Scientist: The target is an Arm DNA-binding domain-containing protein from Sphingomonadaceae, possibly just one domain of it: MVLTDTAIRNAKPADKPYKVTDSQGLYLLVNPRGSKLWRIKYRIDGVERKLSLGAYPEITLAEARAARDVKRRSKGTPDRRRRGTPFSDNMMLVC

The starting binder is a nanobody: DVQLQASGGGSVQAGGSLRLSCVASQNISSFIDMGWYRQVPGSQRERVALIDDVGTNYAGSVEGRFTISRDNAKNSIYLQMNNLKPEDSAVYYCRALRFREYWGQGTQVTVSS

With residues numbered sequentially along each chain, not by an antibody scheme, how does it sit?

Colleague: All three binding loops take part. In CDR1, I32 rests on the target's L51, L53 and A67, and D33 forms a salt bridge with target K71. In CDR2, D52, V54 and N57 reach the target's Y42, I44, D45, R49 and L51, with D52 also pairing with K71. In CDR3, L97 lies on target V70, F99 covers target I59, E63 and A67, and E101 pairs with target R73. Framework R45 meets the target's M91 and M92. Every structure and every effect on binding here is a model's prediction, not a measurement.

Scientist: What happens in the opening round, with D53E/R100S?

Colleague: Predicted affinity increases, and this becomes the current lead. D53 in CDR2 only grazes target L51, whereas E53 hydrogen-bonds to target S52, including its backbone. Position 100 in CDR3 just brushes target V70 either way. The binder shifts, losing some packing at I32, R45 and V54. Glutamate's extra reach may help, but the two substitutions can't be separated.

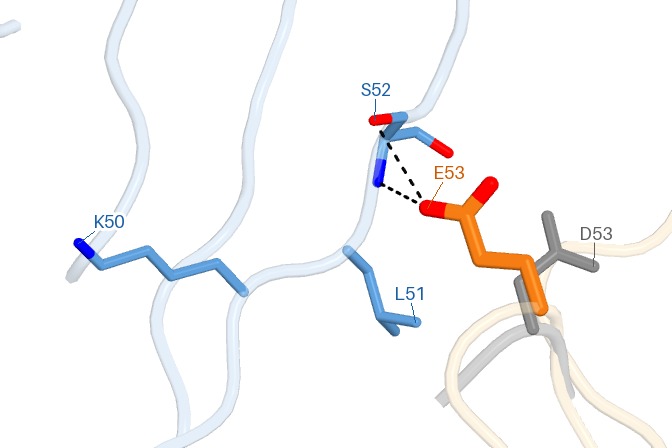
D53E beside target K50, L51 and S52, with the old side chain gray, the new one orange and the target's residues blue. Throughout, dashed lines are the polar contacts of just the one model drawn; the discussion ignores those that don't recur across predictions.

Scientist: And E53D/F99R on that lead?

Colleague: It scores far below the lead, which stays. No reliable pose emerges to show new contacts. The pair shortens the side chain that bonds to target S52 and puts a charge where F99 packs against target I59 and E63. Since the starting design docks with D53, I suspect F99R more.

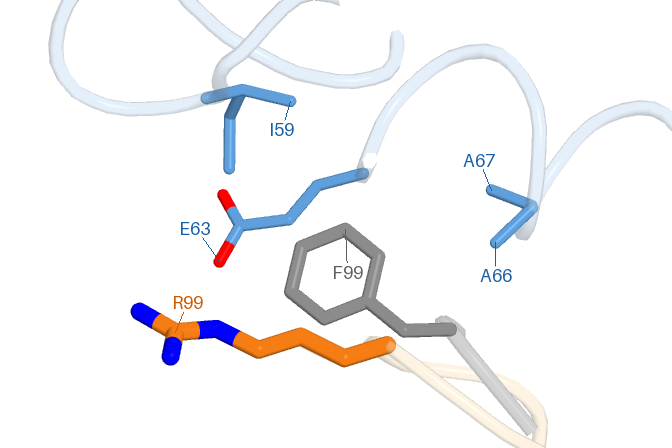
F99R with target I59, E63, A66 and A67.

Scientist: What about F99S alone?

Colleague: Predicted binding is much weaker, so the lead is unchanged. The model can't place this variant with confidence, and here a single substitution is responsible. A small, polar serine presumably cannot replace the broad ring lying against target I59 and E63.

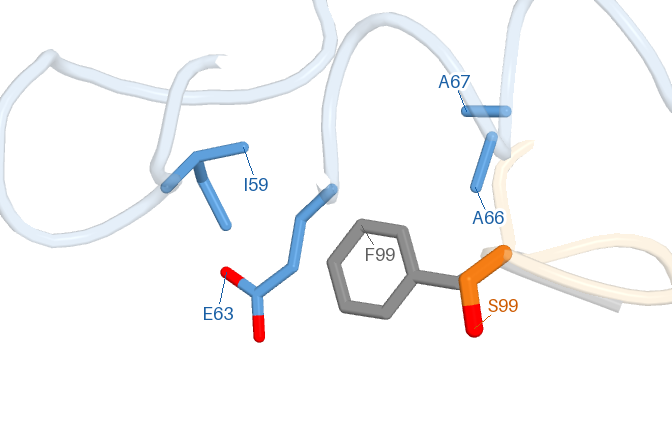
F99S, laid onto the earlier design's pose, with target I59, E63, A66 and A67.

Scientist: How does Y58N/L97F fare?

Colleague: It is a far poorer predicted binder and is dropped. In the lead, Y58 in CDR2 hardly meets target D45, while L97 packs against the helix at target V70 and K71. A rigid ring might crowd that spot, but with two changes and no dependable pose, that is a guess.

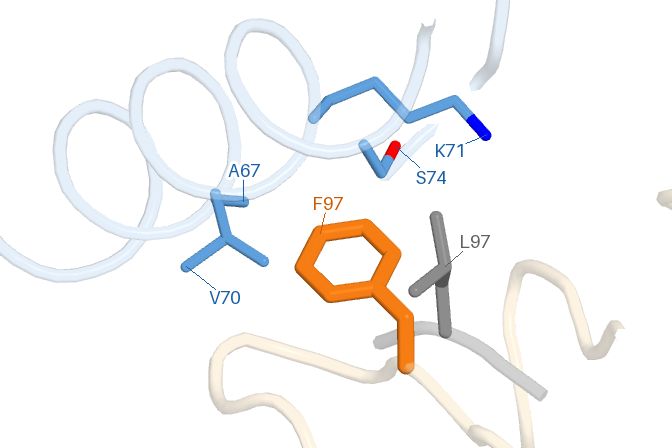
L97F with target A67, V70, K71 and S74.

Scientist: The next round has N57L/F99R. What comes of it?

Colleague: Predicted affinity decreases sharply, and the lead holds. N57 lies against target I44 and hydrogen-bonds to target D45, a bond leucine's side chain cannot make. F99's ring goes too. One might expect arginine to pair with target E63, but no convincing pose appears.

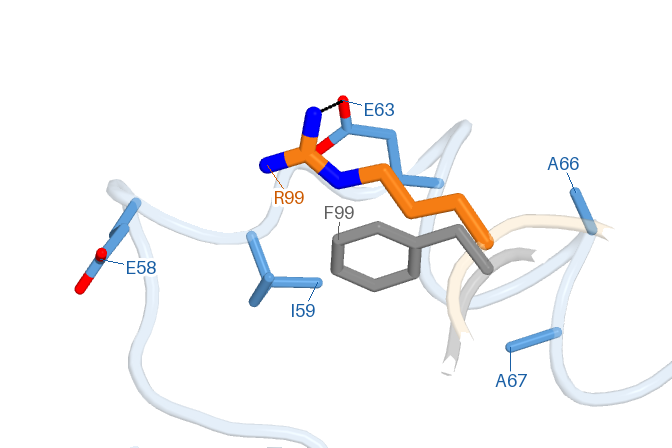
F99R with target E58, I59, E63, A66 and A67.

Scientist: What does V54E/A59L do?

Colleague: This one scores above the lead and replaces it. V54 in CDR2 only skims target R49, K50 and L51. In a shifted pose, E54 packs against R49 and K50 and hydrogen-bonds to the K50 backbone. An acid plausibly suits that basic stretch. Binder position 59 has no consistent contact before or after, though an indirect contribution remains possible.

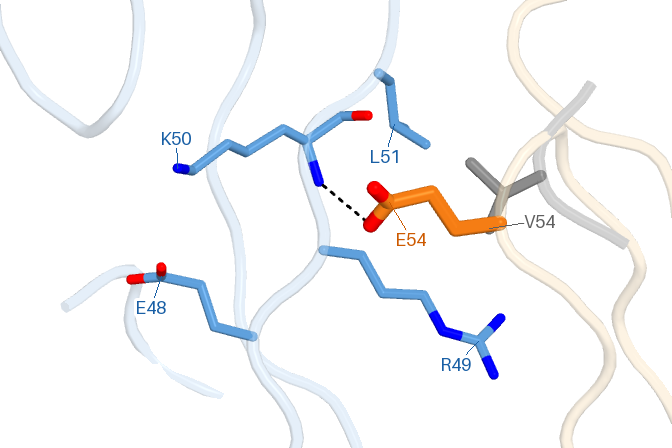
V54E with target E48, R49, K50 and L51.

Scientist: And I32P/D52Y from there?

Colleague: Predicted binding is far weaker, so neither is kept. In the lead, I32 touches target L53 and K71, while D52 hydrogen-bonds to target Y42, forms a salt bridge with R49 and packs against L51. Proline may distort CDR1, and tyrosine swaps a charge for bulk. Without a trustworthy pose, I can't divide the blame.

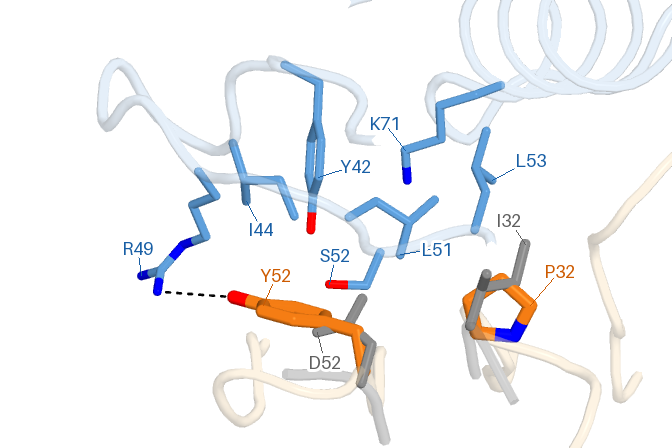
D52Y and I32P with target Y42, I44, R49, L51, S52, L53 and K71.

Scientist: How about E54D/S100L?

Colleague: It scores well below the lead and is set aside, again with no settled pose. Aspartate keeps the charge but may fall short of target R49 and K50, which E54 reaches. Leucine also adds bulk where S100 merely brushes target V70. Either could matter.

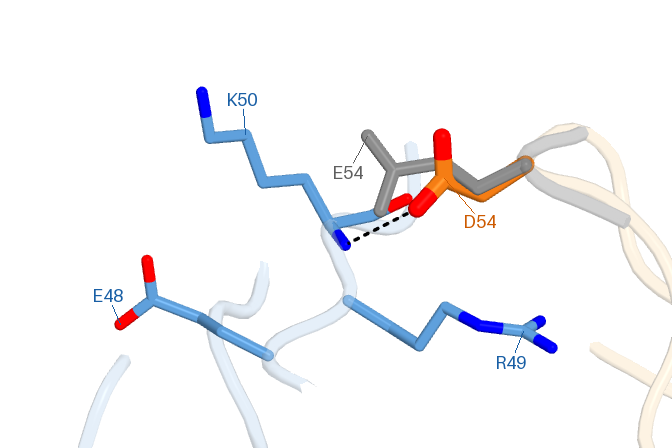
E54D with target E48, R49 and K50.

Scientist: What is the result for E54R/F99R?

Colleague: A much poorer predicted binder, which leaves the lead in place. The model finds no firm placement. Arginine at 54 could be repelled by target R49 and K50, but F99 also loses its ring against target I59 and E63, and that loss may be enough by itself.

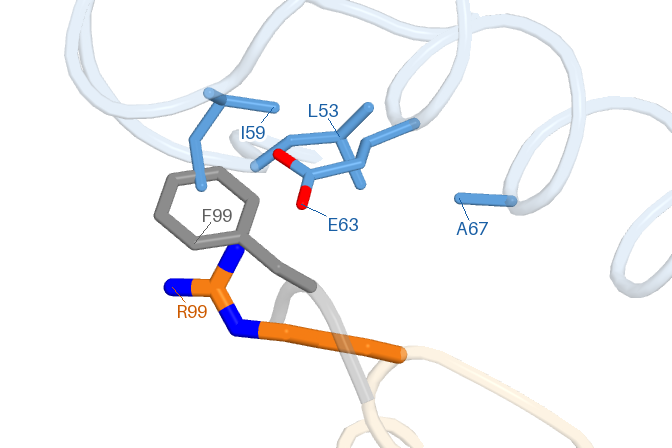
F99R with target L53, I59, E63 and A67.

Scientist: Where does I32F/Y58L land?

Colleague: Predicted affinity increases, making it the current lead. Where I32 touches target L53 and K71, F32 covers target L51, L53 and A67, a nonpolar patch that should suit an aromatic ring. Position 58 still only grazes target D45.

As the pose adjusts, E54 gains a salt bridge with target K50, and E101 packs on target V70 and pairs with R73. Meanwhile D52 loses its bond to target Y42, and E53 loses target L51 and its bond to the S52 backbone. F32 is the likelier contributor, but it isn't tested alone.

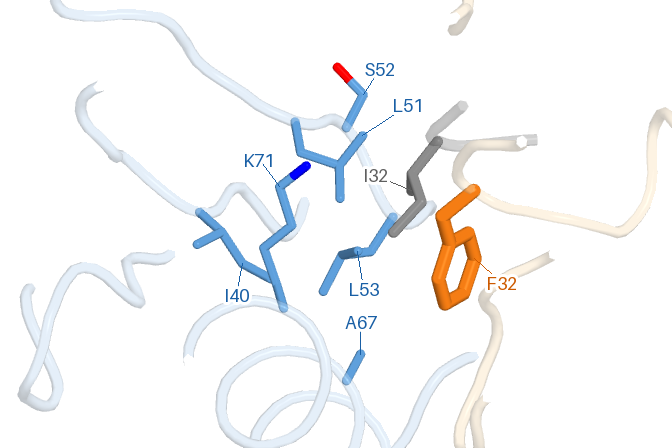
I32F with target I40, L51, S52, L53, A67 and K71.

Scientist: What about a round with L50P/R95A?

Colleague: Predicted binding is much weaker, and the lead stands. L50 in CDR2 lightly touches target I44 and K71, and R95 in CDR3 hydrogen-bonds to target S74. The variant docks differently, with P50 making no lasting contact and A95 against target F87. The lost bond could matter, as could proline disturbing the nanobody's backbone.

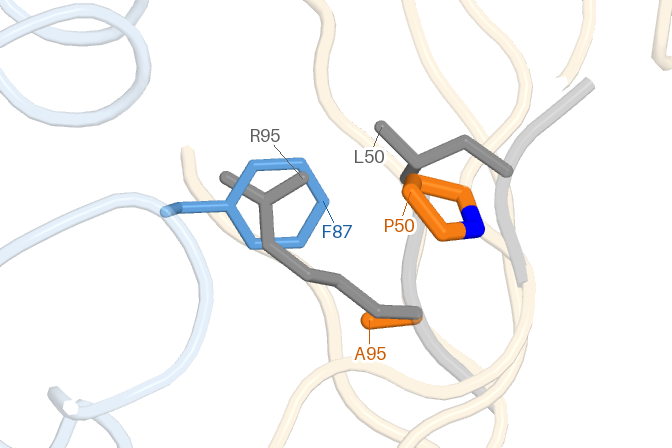
R95A and L50P with target F87, the old binder laid onto the new pose.

Scientist: And E54D/E101P?

Colleague: That pair scores far below the lead and isn't carried forward. The binder shifts and two salt bridges disappear. D54 only skims target K50 and S52, where E54 pairs with K50. P101 still packs on target V70 but has no charge for R73. Both losses are plausible causes, as is proline stiffening CDR3.

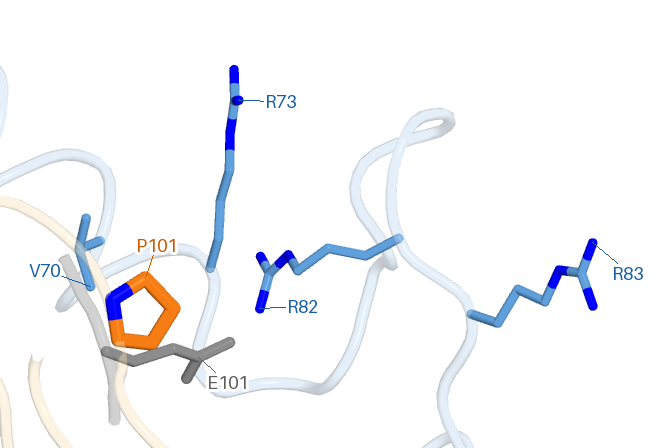
E101P with target V70, R73, R82 and R83.

Scientist: What does D33Q do by itself?

Colleague: Predicted affinity is essentially unchanged, so the lead keeps D33. Its salt bridge with target K71 gives way, in a shifted pose, to hydrogen bonds from Q33 to target K71 and Y42, plus packing on L51. The charge seems dispensable when other contacts make up for it.

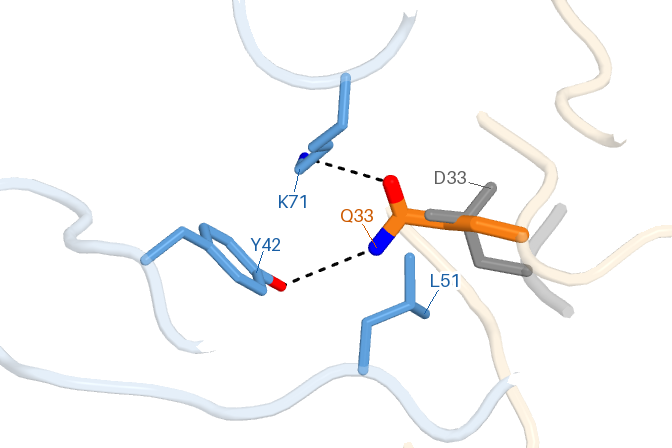
D33Q with target Y42, L51 and K71.

Scientist: How does D52E/R95P compare?

Colleague: It is a far poorer predicted binder, with no credible pose, and is discarded. In the lead, D52 packs against target L51, where a longer acid may fit badly. Proline removes R95's hydrogen bond to target S74 and could strain the base of CDR3. Both variants that replace R95 fare badly, but each carries another substitution.

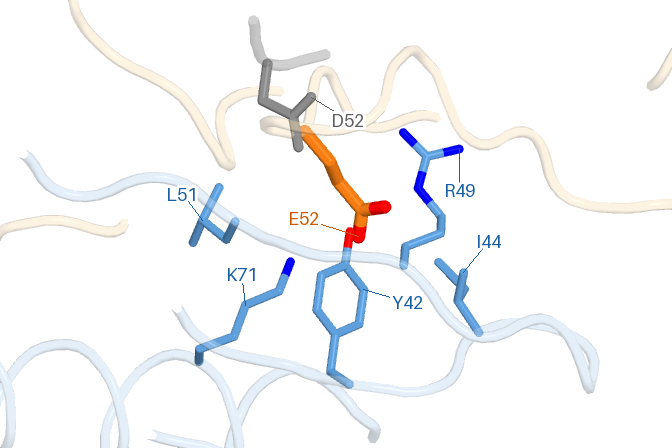
D52E, laid onto the earlier design's pose, with target Y42, I44, R49, L51 and K71.

Scientist: And L50E alone?

Colleague: Predicted binding is stronger, and it takes over as the current lead. L50's faint contacts with target I44 and K71 go, and E50 makes no stable ones. The pose moves, costing E54 its salt bridge with target K50 and N57 its packing on target I44. The gain belongs to this substitution, yet the contacts don't explain it.

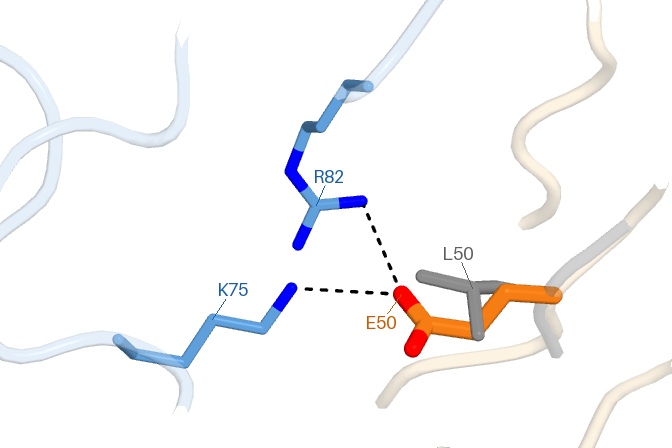
L50E with target K75 and R82, the old binder laid onto the new pose.

Scientist: What happens with F32L/D33H?

Colleague: Predicted affinity decreases steeply, so the lead remains. No clear pose is found. Leucine offers less surface than F32 to target L51, L53 and A67, and histidine can't reproduce D33's salt bridge with target K71. Earlier leads manage with isoleucine at 32, and glutamine is tolerated at 33, so histidine's ring or the combination may be the trouble.

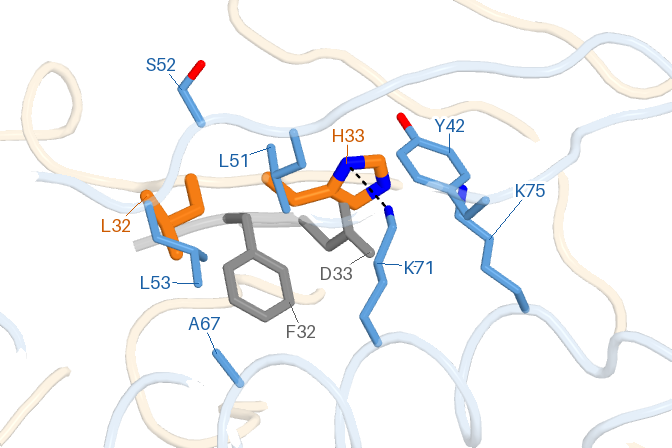
F32L and D33H with target Y42, L51, S52, L53, A67, K71 and K75.

Scientist: And D33W?

Colleague: It scores far below the lead and is not adopted. The binder shifts, and W33 lies against target S74 in place of the salt bridge with K71. Given the result with glutamine, lost charge alone is an unlikely explanation. More probably, tryptophan is too bulky and offers the lysine no comparable polar partner.

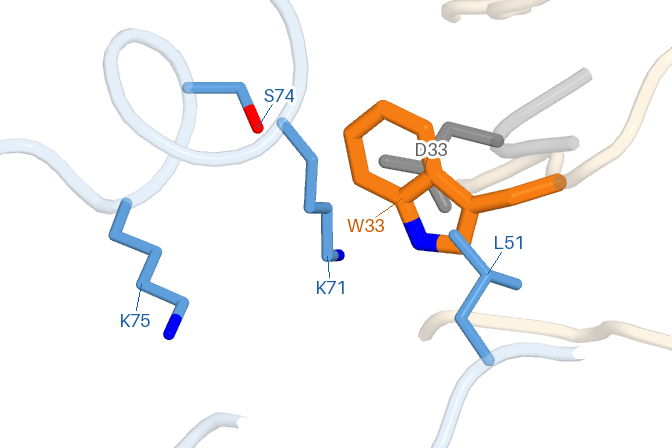
D33W with target L51, K71, S74 and K75.

Scientist: Which design comes out best overall?

Colleague: The one carrying I32F/L50E/D53E/V54E/Y58L/A59L/R100S. It is a far better predicted binder than the start, although the modelled interface is only moderately confident. Its sequence is: DVQLQASGGGSVQAGGSLRLSCVASQNISSFFDMGWYRQVPGSQRERVAEIDEEGTNLLGSVEGRFTISRDNAKNSIYLQMNNLKPEDSAVYYCRALRFSEYWGQGTQVTVSS

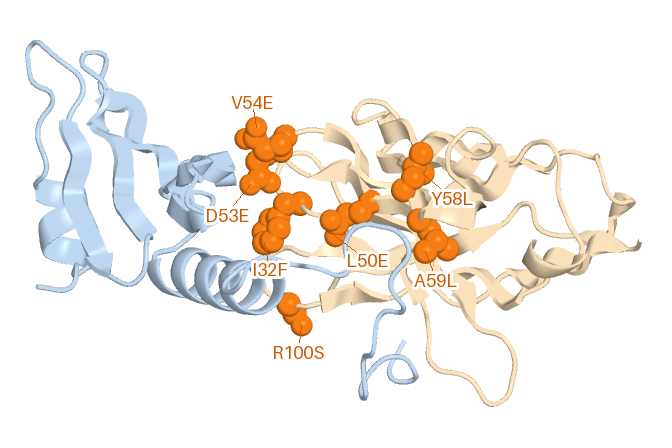
The whole final complex, with the target pale blue, the binder pale orange and side chains that differ from the start as orange spheres.

Scientist: So what does this target want from a binder?

Colleague: The predictions favor nonpolar packing across a strand and helix surface, with a polar partner for target K71. In the binder, F32 covers target L51, L53 and A67, L97 sits on V70, F99 lies against I59 and E63, and framework Y37 meets F87. That suggests aromatic rings at 32 and 99, with firmer evidence for 99, and leucine at 97. Position 33 suits aspartate or glutamine.

In CDR2, glutamate at 50 is favored for reasons the contacts don't reveal. Glutamates at 53 and 54 belong to improving pairs, though their contacts change as the pose moves.

The clearest things to avoid are serine at 99 and tryptophan at 33. Arginine at 99, aspartate at 54, replacing D52 or R95, and introducing proline all accompany large predicted losses, but only alongside other substitutions, so those cautions are less certain.